# An antibody against a Cro/CI family regulator, mutation by mutation

Let us begin with a glutamate. It sits in a loop of our target, a Cro/CI family transcriptional regulator from Bacillales, and both chains of an antibody Fv converge on it. Everything we say about structure and binding comes from computer prediction, with no laboratory measurement behind it.

The target: MLKNSVREFRARFRFSQQDLADKIGVTRQTIGLIEKGDYAPSVTLALKIAAAFEVPVEEVFRLEGEI

The starting antibody: VH: QVQLVQSGAEVKKPGASVKVSCKASGYNFTNTYINWMRQAPGQGLEWMGWIYTLNAMTKYADKFQGRVTFTLDTSISTAYMELSRLRSDDTAVYYCARKRRGQYALDYWGQGTLVTVSS VL: DVVMTQSPLSLPVTLGQPASISCRSSQSLVDFRGITYLHWYLQKPGQSPQLLIYKASNRASGVPDRFSGSGSGTDFTLKISRVEAEDVGVYYCMQNIFAPYTFGQGTKLEIK

Predicted complex (target, then binder):
Amino acid sequence: MLKNSVREFRARFRFSQQDLADKIGVTRQTIGLIEKGDYAPSVTLALKIAAAFEVPVEEVFRLEGEI
Amino acid sequence: QVQLVQSGAEVKKPGASVKVSCKASGYNFTNTYINWMRQAPGQGLEWMGWIYTLNAMTKYADKFQGRVTFTLDTSISTAYMELSRLRSDDTAVYYCARKRRGQYALDYWGQGTLVTVSS
Amino acid sequence: DVVMTQSPLSLPVTLGQPASISCRSSQSLVDFRGITYLHWYLQKPGQSPQLLIYKASNRASGVPDRFSGSGSGTDFTLKISRVEAEDVGVYYCMQNIFAPYTFGQGTKLEIK
């Protein structure tokens, strides 16, 4: 299962969903779906999100329950 | 071998703008953050923001929002910082520094560029 | 803004003796994952800053093992076990958990 910390990083950087969406070129709705886990972003989108947070993609998105 | 080489010292009048360059060598310029700091004479360090070298995404410190612009020329591995509407309290040494993606700290710094603002 | 407070601001030390520098932050520097965003830099006379310690306790590449960092939360310490002449300069702590990223005022280390 794909897990993410987008909401937590967004709070750290004081980004609204709209602020993050504007930085990476998607809609606010898309950010909301990603945060809920209802939409798995492309590798490209995941890398852009991680770049906004200054961390590797693996620190924002990870697989849990499987190794 | 990693180097960040900045442009030379500048003297400006109040109200003018300055553009400082930061040329990287010895590493892959893409996928890194170039941070900008300044240090007024005899003072500590102040962070101004960063630019991400892959896509030019920026983060500006609120204090400088609207006066500072970061840009890139990736063909020559160079980042730029432009500060407008200069005031005498903008007199400082300006530094660029690298943060690699996945790293936490600024690991290599440029030599600094003195910008003097005087009437 | 996160205020970073260093002490002492001036630190005269006899060559070969230990030195200790304190850094205190106005807010916790630990994120939701438990990672600490506190880093130490040395600015030698006439030079740009160089990284010494990252994430409170990790020495940067090429930094001698006489340098060590410790602390957590809001209280951090940089120690030099035996001061050498090349250690002269101004030491800064820095946080980059919350923008604007901020530095301490600096601690000037001099040989007596």

Antibody residues carry HC for heavy chain or LC for light chain, numbered sequentially along each; the others belong to the target. Our glutamate is Glu54. Just before it, a helix presents Lys48, Ala51 and Ala52, while another stretch of the target offers Glu8, Phe9, Arg12, Phe13 and Arg14. Each round compares a mutation with the best design so far, which we call the reference.

## Round 1: HC Asn55 to Leu

We change HC Asn55 to Leu in CDR-H2, and predicted affinity increases. The asparagine has no stable partner, whereas leucine rests against the target's Lys48. Lysine carries a long hydrocarbon stem beneath its charge, which probably suits a nonpolar neighbor. We carry the leucine forward.

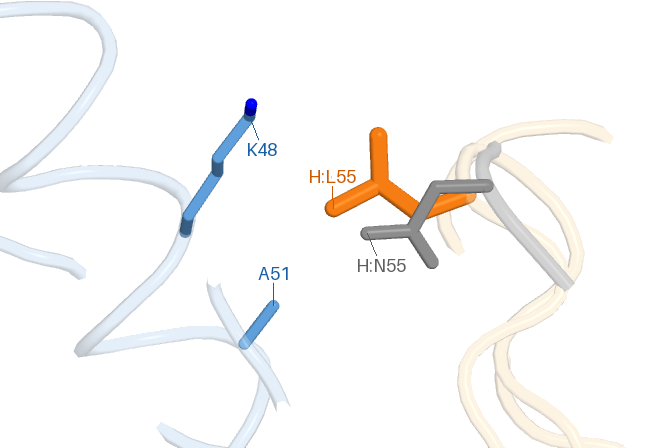
HC Asn55 to Leu, with the old side chain in gray, the new one in orange, and target residues Lys48 and Ala51 in blue. Only one of the repeated predictions is pictured each time, with dashes for its possible hydrogen bonds; the text counts only contacts that most of the models share.

## Round 2: LC Phe98 to Gln

LC Phe98 to Gln, in CDR-L3, comes out ahead in the prediction. Phenylalanine lies against both Arg12 and Arg14 of the target, and glutamine keeps only Arg14. A flexible, polar side chain may fit this charged patch better than a ring does. Glutamine joins the reference.

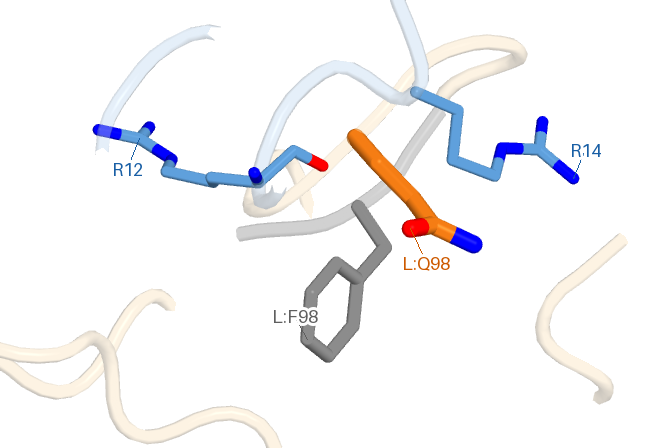
LC Phe98 to Gln beside the target's Arg12 and Arg14.

## Round 3: LC Phe32 to Arg

In CDR-L1 we try LC Phe32 to Arg, and computed binding goes down. The ring covers the target's Ser5, Glu8 and Phe9. Arginine gives up that packing and brings its positive charge near the target's Arg62, and either change could hurt. Contacts also shift across the heavy chain. We keep phenylalanine.

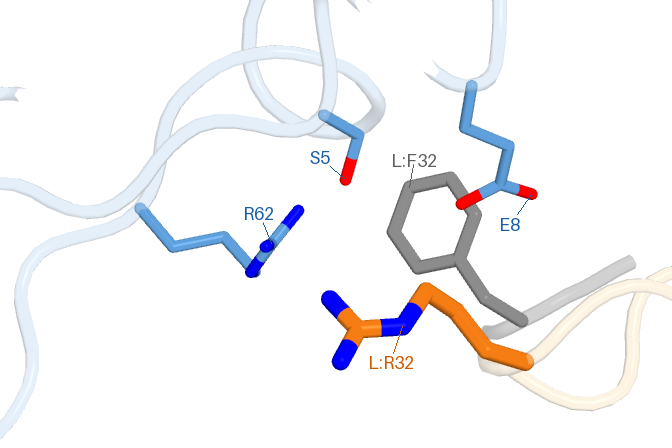
LC Phe32 to Arg near target Ser5, Glu8 and Arg62, with the previous antibody superimposed on the new pose.

## Round 4: HC Met57 to Gly

HC Met57 to Gly, in CDR-H2, is strongly disfavored by the calculation. Methionine nestles against the target's Lys23, Ala51 and Ala52. With glycine, the antibody cannot be placed reliably, so we have no new contacts to read. Presumably, removing the side chain strips away important nonpolar packing and loosens the loop. Methionine stays.

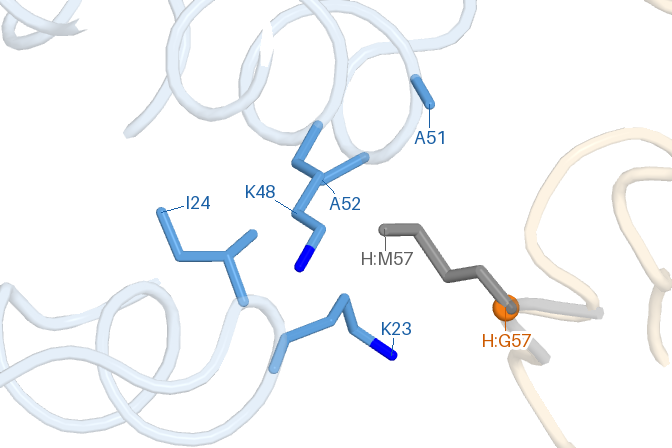
HC Met57 to Gly, overlaid on the reference pose by target Lys23, Ala51 and Ala52.

## Round 5: LC Phe32 to Asn

With LC Phe32 to Asn, predicted affinity decreases. Asparagine makes a hydrogen bond to the target's Glu8, but the ring's broader packing disappears, and nearby LC Tyr37 loses its hold on Arg12. The new bond, even with others gained by the heavy chain, apparently cannot compensate. The reference is unchanged.

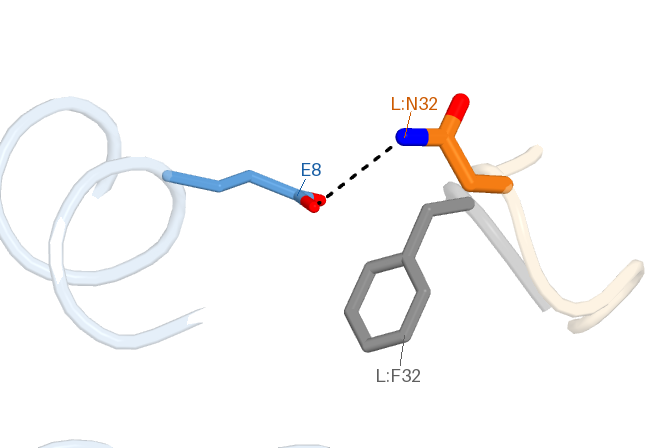
LC Phe32 to Asn next to target Glu8, with the previous antibody superimposed on the new pose.

## Round 6: LC Arg33 to Tyr

Next door in CDR-L1, LC Arg33 to Tyr comes out far behind in the prediction. Arginine leans on the target's Phe9 and forms a salt bridge with Glu59, despite sitting near the similarly charged Arg12. The tyrosine variant yields no trustworthy arrangement of the complex. Losing the charge pair is a plausible cause, and we retain arginine.

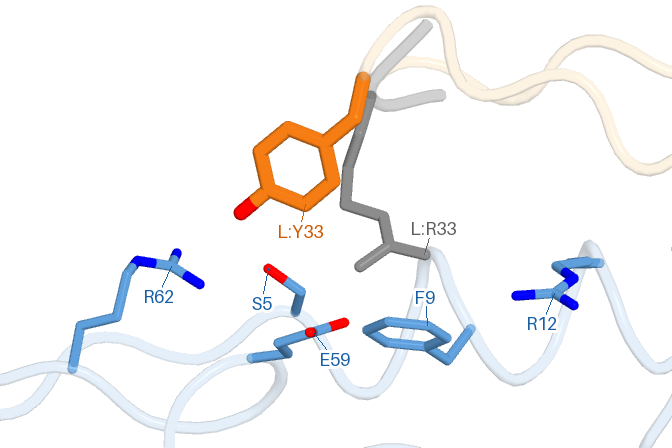
LC Arg33 to Tyr, overlaid on the reference pose among target Phe9, Arg12 and Glu59.

## Round 7: LC Phe32 to Trp

LC Phe32 to Trp is disfavored by the calculation. Tryptophan covers the same target residues as phenylalanine, Ser5, Glu8 and Phe9, so the local contacts do not explain the result. Elsewhere, some contacts form while HC Leu55 leaves Lys48, suggesting that the larger ring nudges the whole antibody. Phenylalanine remains.

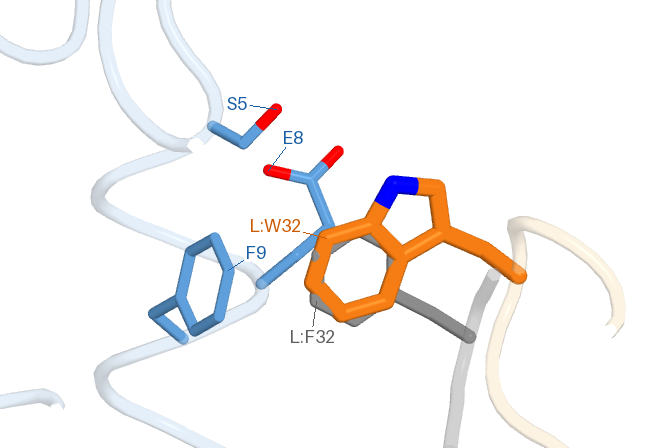
LC Phe32 to Trp against the target's Ser5, Glu8 and Phe9.

## Round 8: HC Tyr33 to Asn

Moving to CDR-H1, we change HC Tyr33 to Asn, and computed binding goes down. Tyrosine hydrogen-bonds to the target's backbone at Ala51 and lies against Glu54. Asparagine only grazes Glu54, probably for lack of reach. Backbone hydrogen bonds from CDR-L3 to Arg12 and Arg14 vanish too. We stay with tyrosine.

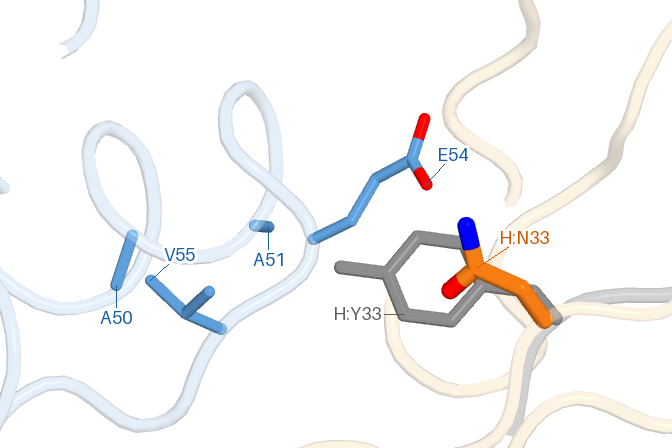
HC Tyr33 to Asn near the target's Ala51 and Glu54.

## Round 9: LC Tyr101 to Trp

LC Tyr101 to Trp, in CDR-L3, comes out behind in the prediction. A hydrogen bond to the target's Glu54 gives way to simple packing. Meanwhile, Arg14 loses its bond to the backbone of LC Ala99 and gains one to LC Gln98, so the bulkier ring may be displacing the loop. The reference stands.

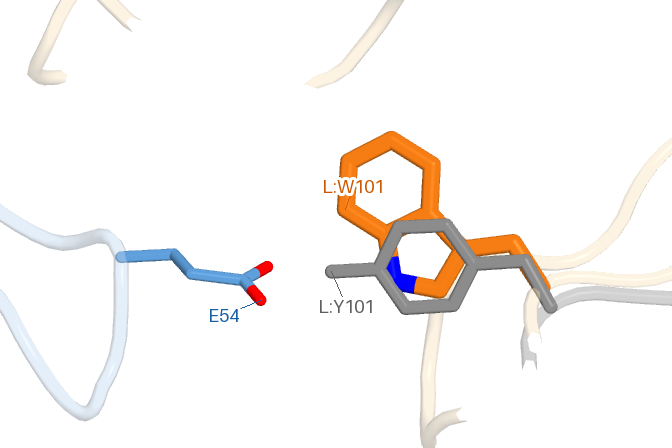
LC Tyr101 to Trp beside the target's Glu54.

## Round 10: LC Arg33 to Asp

When we change LC Arg33 to Asp, predicted affinity decreases sharply. Where arginine reaches the target's Phe9 and pairs with Glu59, we now have a short, negative side chain, and the modelled complex is too uncertain to interpret. Together with tyrosine's result, this suggests a need for a long, positive partner for Glu59. Arginine stays.

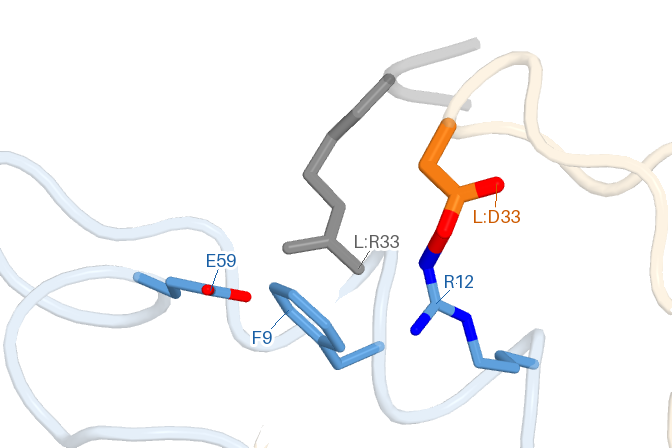
LC Arg33 to Asp, set on the reference pose with target Phe9, Arg12 and Glu59.

## Round 11: HC Gly102 to Ser

HC Gly102 to Ser, in CDR-H3, leaves computed binding about where it was. Glycine skims the target's Glu54 and Pro56, and serine brushes only Pro56. HC Tyr104 gains a hydrogen bond to Glu59 without a clear benefit. This position seems peripheral enough to accept a small side chain, and we keep glycine.

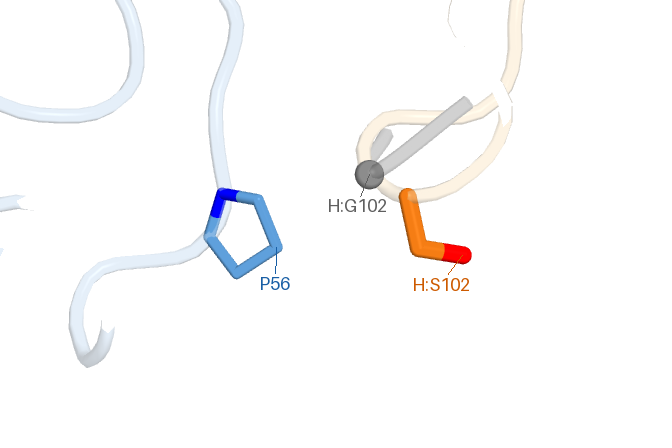
HC Gly102 to Ser near the target's Pro56.

## Round 12: HC Met57 to Asp

For HC Met57 to Asp, computed binding goes down steeply. Methionine's seat on the target's Lys23, Ala51 and Ala52 is well defined, but no dependable placement emerges with aspartate. You might expect an acid to welcome the lysine. Taken with glycine, though, the result suggests that nonpolar bulk is what counts here. We retain methionine.

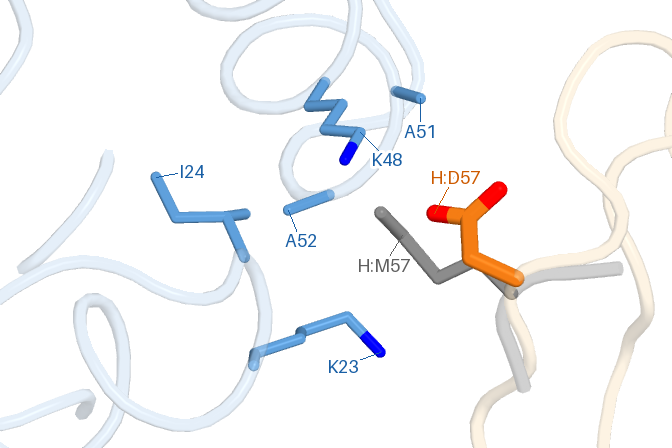
HC Met57 to Asp, set on the reference pose beside target Lys23, Ala51 and Ala52.

## Round 13: LC Ala99 to His

LC Ala99 to His, in CDR-L3, comes out far ahead in the prediction. Alanine offers only a hydrogen bond from its backbone to the target's Arg14. Histidine preserves that bond, settles against Phe13 and hydrogen-bonds to Glu54. Its compact, polar ring likely helps by serving an aromatic neighbor and an acidic one at once. This becomes our reference.

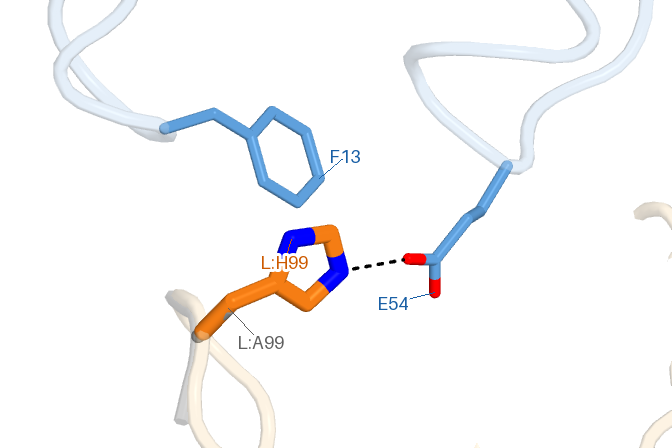
LC Ala99 to His with the target's Phe13 and Glu54.

## Round 14: HC Lys99 to Arg

Over in CDR-H3, HC Lys99 to Arg comes out roughly level in the prediction. Lysine forms a salt bridge with the target's Glu54. Arginine instead lies along that residue and hydrogen-bonds to its backbone. These ways of holding the glutamate appear to be an even trade, so lysine stays.

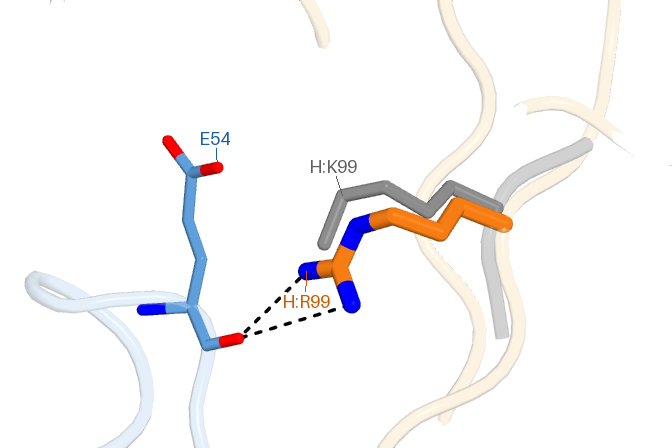
HC Lys99 to Arg alongside the target's Glu54.

## Round 15: LC Ile97 to Glu

We change LC Ile97 to Glu in CDR-L3, and predicted affinity decreases. Glutamate keeps isoleucine's packing and backbone hydrogen bond with the target's Arg12, and even adds a salt bridge. But look along the loop: Arg14 loses its packing with LC Gln98 and its bond to the LC His99 backbone. Those losses may outweigh the new charge pair. We keep isoleucine.

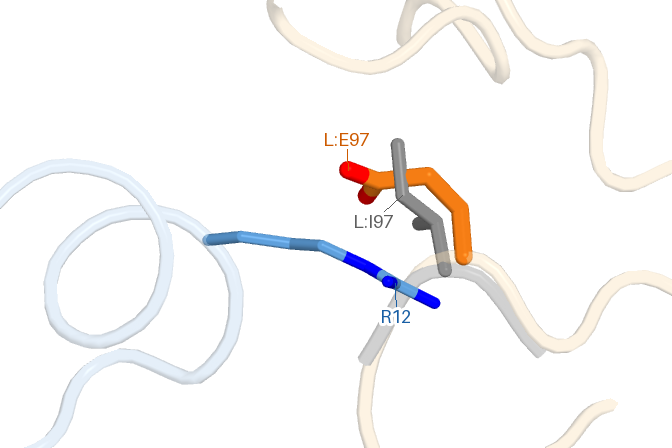
LC Ile97 to Glu next to the target's Arg12.

## Round 16: LC Tyr101 to His

With LC Tyr101 to His, predicted affinity is essentially unchanged. Tyrosine's hydrogen bond to the target's Glu54 fades to a glancing contact, and HC Lys99 loses its salt bridge, while HC Arg101 comes to rest on Pro56. The hydrogen bond therefore looks dispensable, which points to size as tryptophan's problem in round 9. Tyrosine remains in the reference.

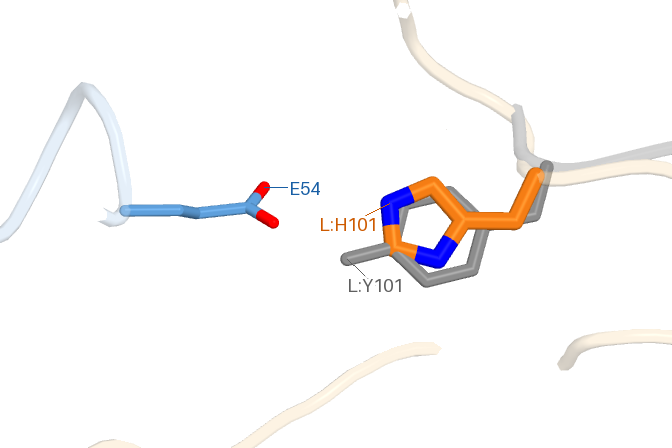
LC Tyr101 to His near the target's Glu54.

## Round 17: LC Gln98 to Tyr

LC Gln98 to Tyr is disfavored by the calculation. In the current reference, glutamine both touches and hydrogen-bonds to the target's Arg14. Tyrosine lies against Arg12 instead, and the LC His99 backbone lets go of Arg14, although LC Gln27 picks up a bond there. As in round 2, a ring seems less suited to this spot. Glutamine stays.

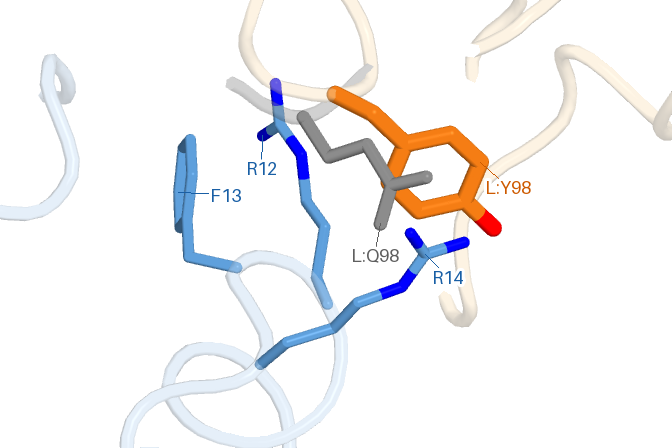
LC Gln98 to Tyr among the target's Arg12, Phe13 and Arg14.

## Round 18: HC Tyr33 to Arg

HC Tyr33 to Arg comes out far behind in the prediction. Like tyrosine, arginine bonds to the target's Ala51 backbone and lies against Glu54. The visible loss is the LC His99 backbone bond to Arg14, which also disappears in milder setbacks, so the contacts do not explain a drop this large. We keep tyrosine.

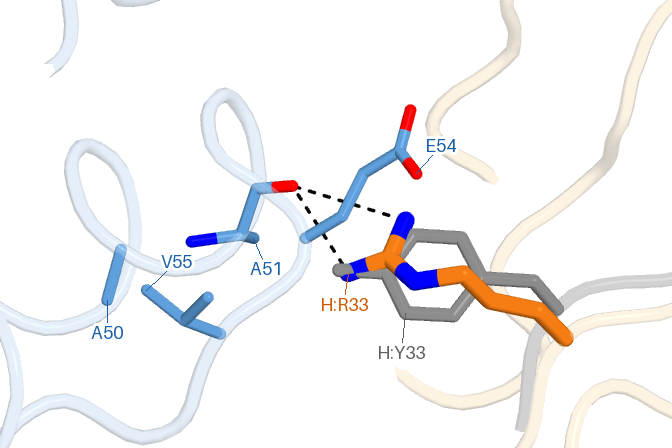
HC Tyr33 to Arg beside the target's Ala51 and Glu54.

## The resulting design

The best design overall is the one from round 13, combining HC Asn55 to Leu, LC Phe98 to Gln and LC Ala99 to His. It comes out far ahead of the start in the prediction, and its interface is modelled with confidence.

Its sequence: VH: QVQLVQSGAEVKKPGASVKVSCKASGYNFTNTYINWMRQAPGQGLEWMGWIYTLLAMTKYADKFQGRVTFTLDTSISTAYMELSRLRSDDTAVYYCARKRRGQYALDYWGQGTLVTVSS VL: DVVMTQSPLSLPVTLGQPASISCRSSQSLVDFRGITYLHWYLQKPGQSPQLLIYKASNRASGVPDRFSGSGSGTDFTLKISRVEAEDVGVYYCMQNIQHPYTFGQGTKLEIK

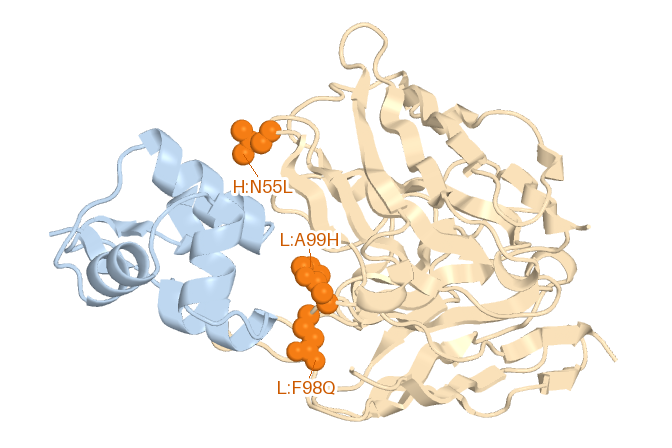
The whole complex, with the target in pale blue, the antibody in pale orange, and HC Leu55, LC Gln98 and LC His99 as orange spheres.

So what does this target want? Around its Glu54, the predictions favor polar rings: tyrosine at HC 33 and histidine at LC 99, which also reaches Phe13. There is some freedom nearby, with lysine or arginine at HC 99, glycine or serine at HC 102, and tyrosine or histidine at LC 101.

Against the target's Lys23, Lys48, Ala51 and Ala52, they favor nonpolar side chains, leucine at HC 55 and methionine at HC 57. On the light chain, they favor phenylalanine at LC 32 over the Phe9 patch, arginine at LC 33 facing Glu59, isoleucine at LC 97 against Arg12, and glutamine at LC 98 beside Arg14.

The largest computed penalties come from replacing HC Met57 or LC Arg33, or putting arginine at HC 33. The predictions also discourage tryptophan at LC 32 or LC 101, aromatic rings at LC 98, and a short side chain at HC 33. And they counsel caution with any new salt bridge or hydrogen bond that costs existing packing or loosens the hold of the CDR-L3 backbone on the target's Arg14.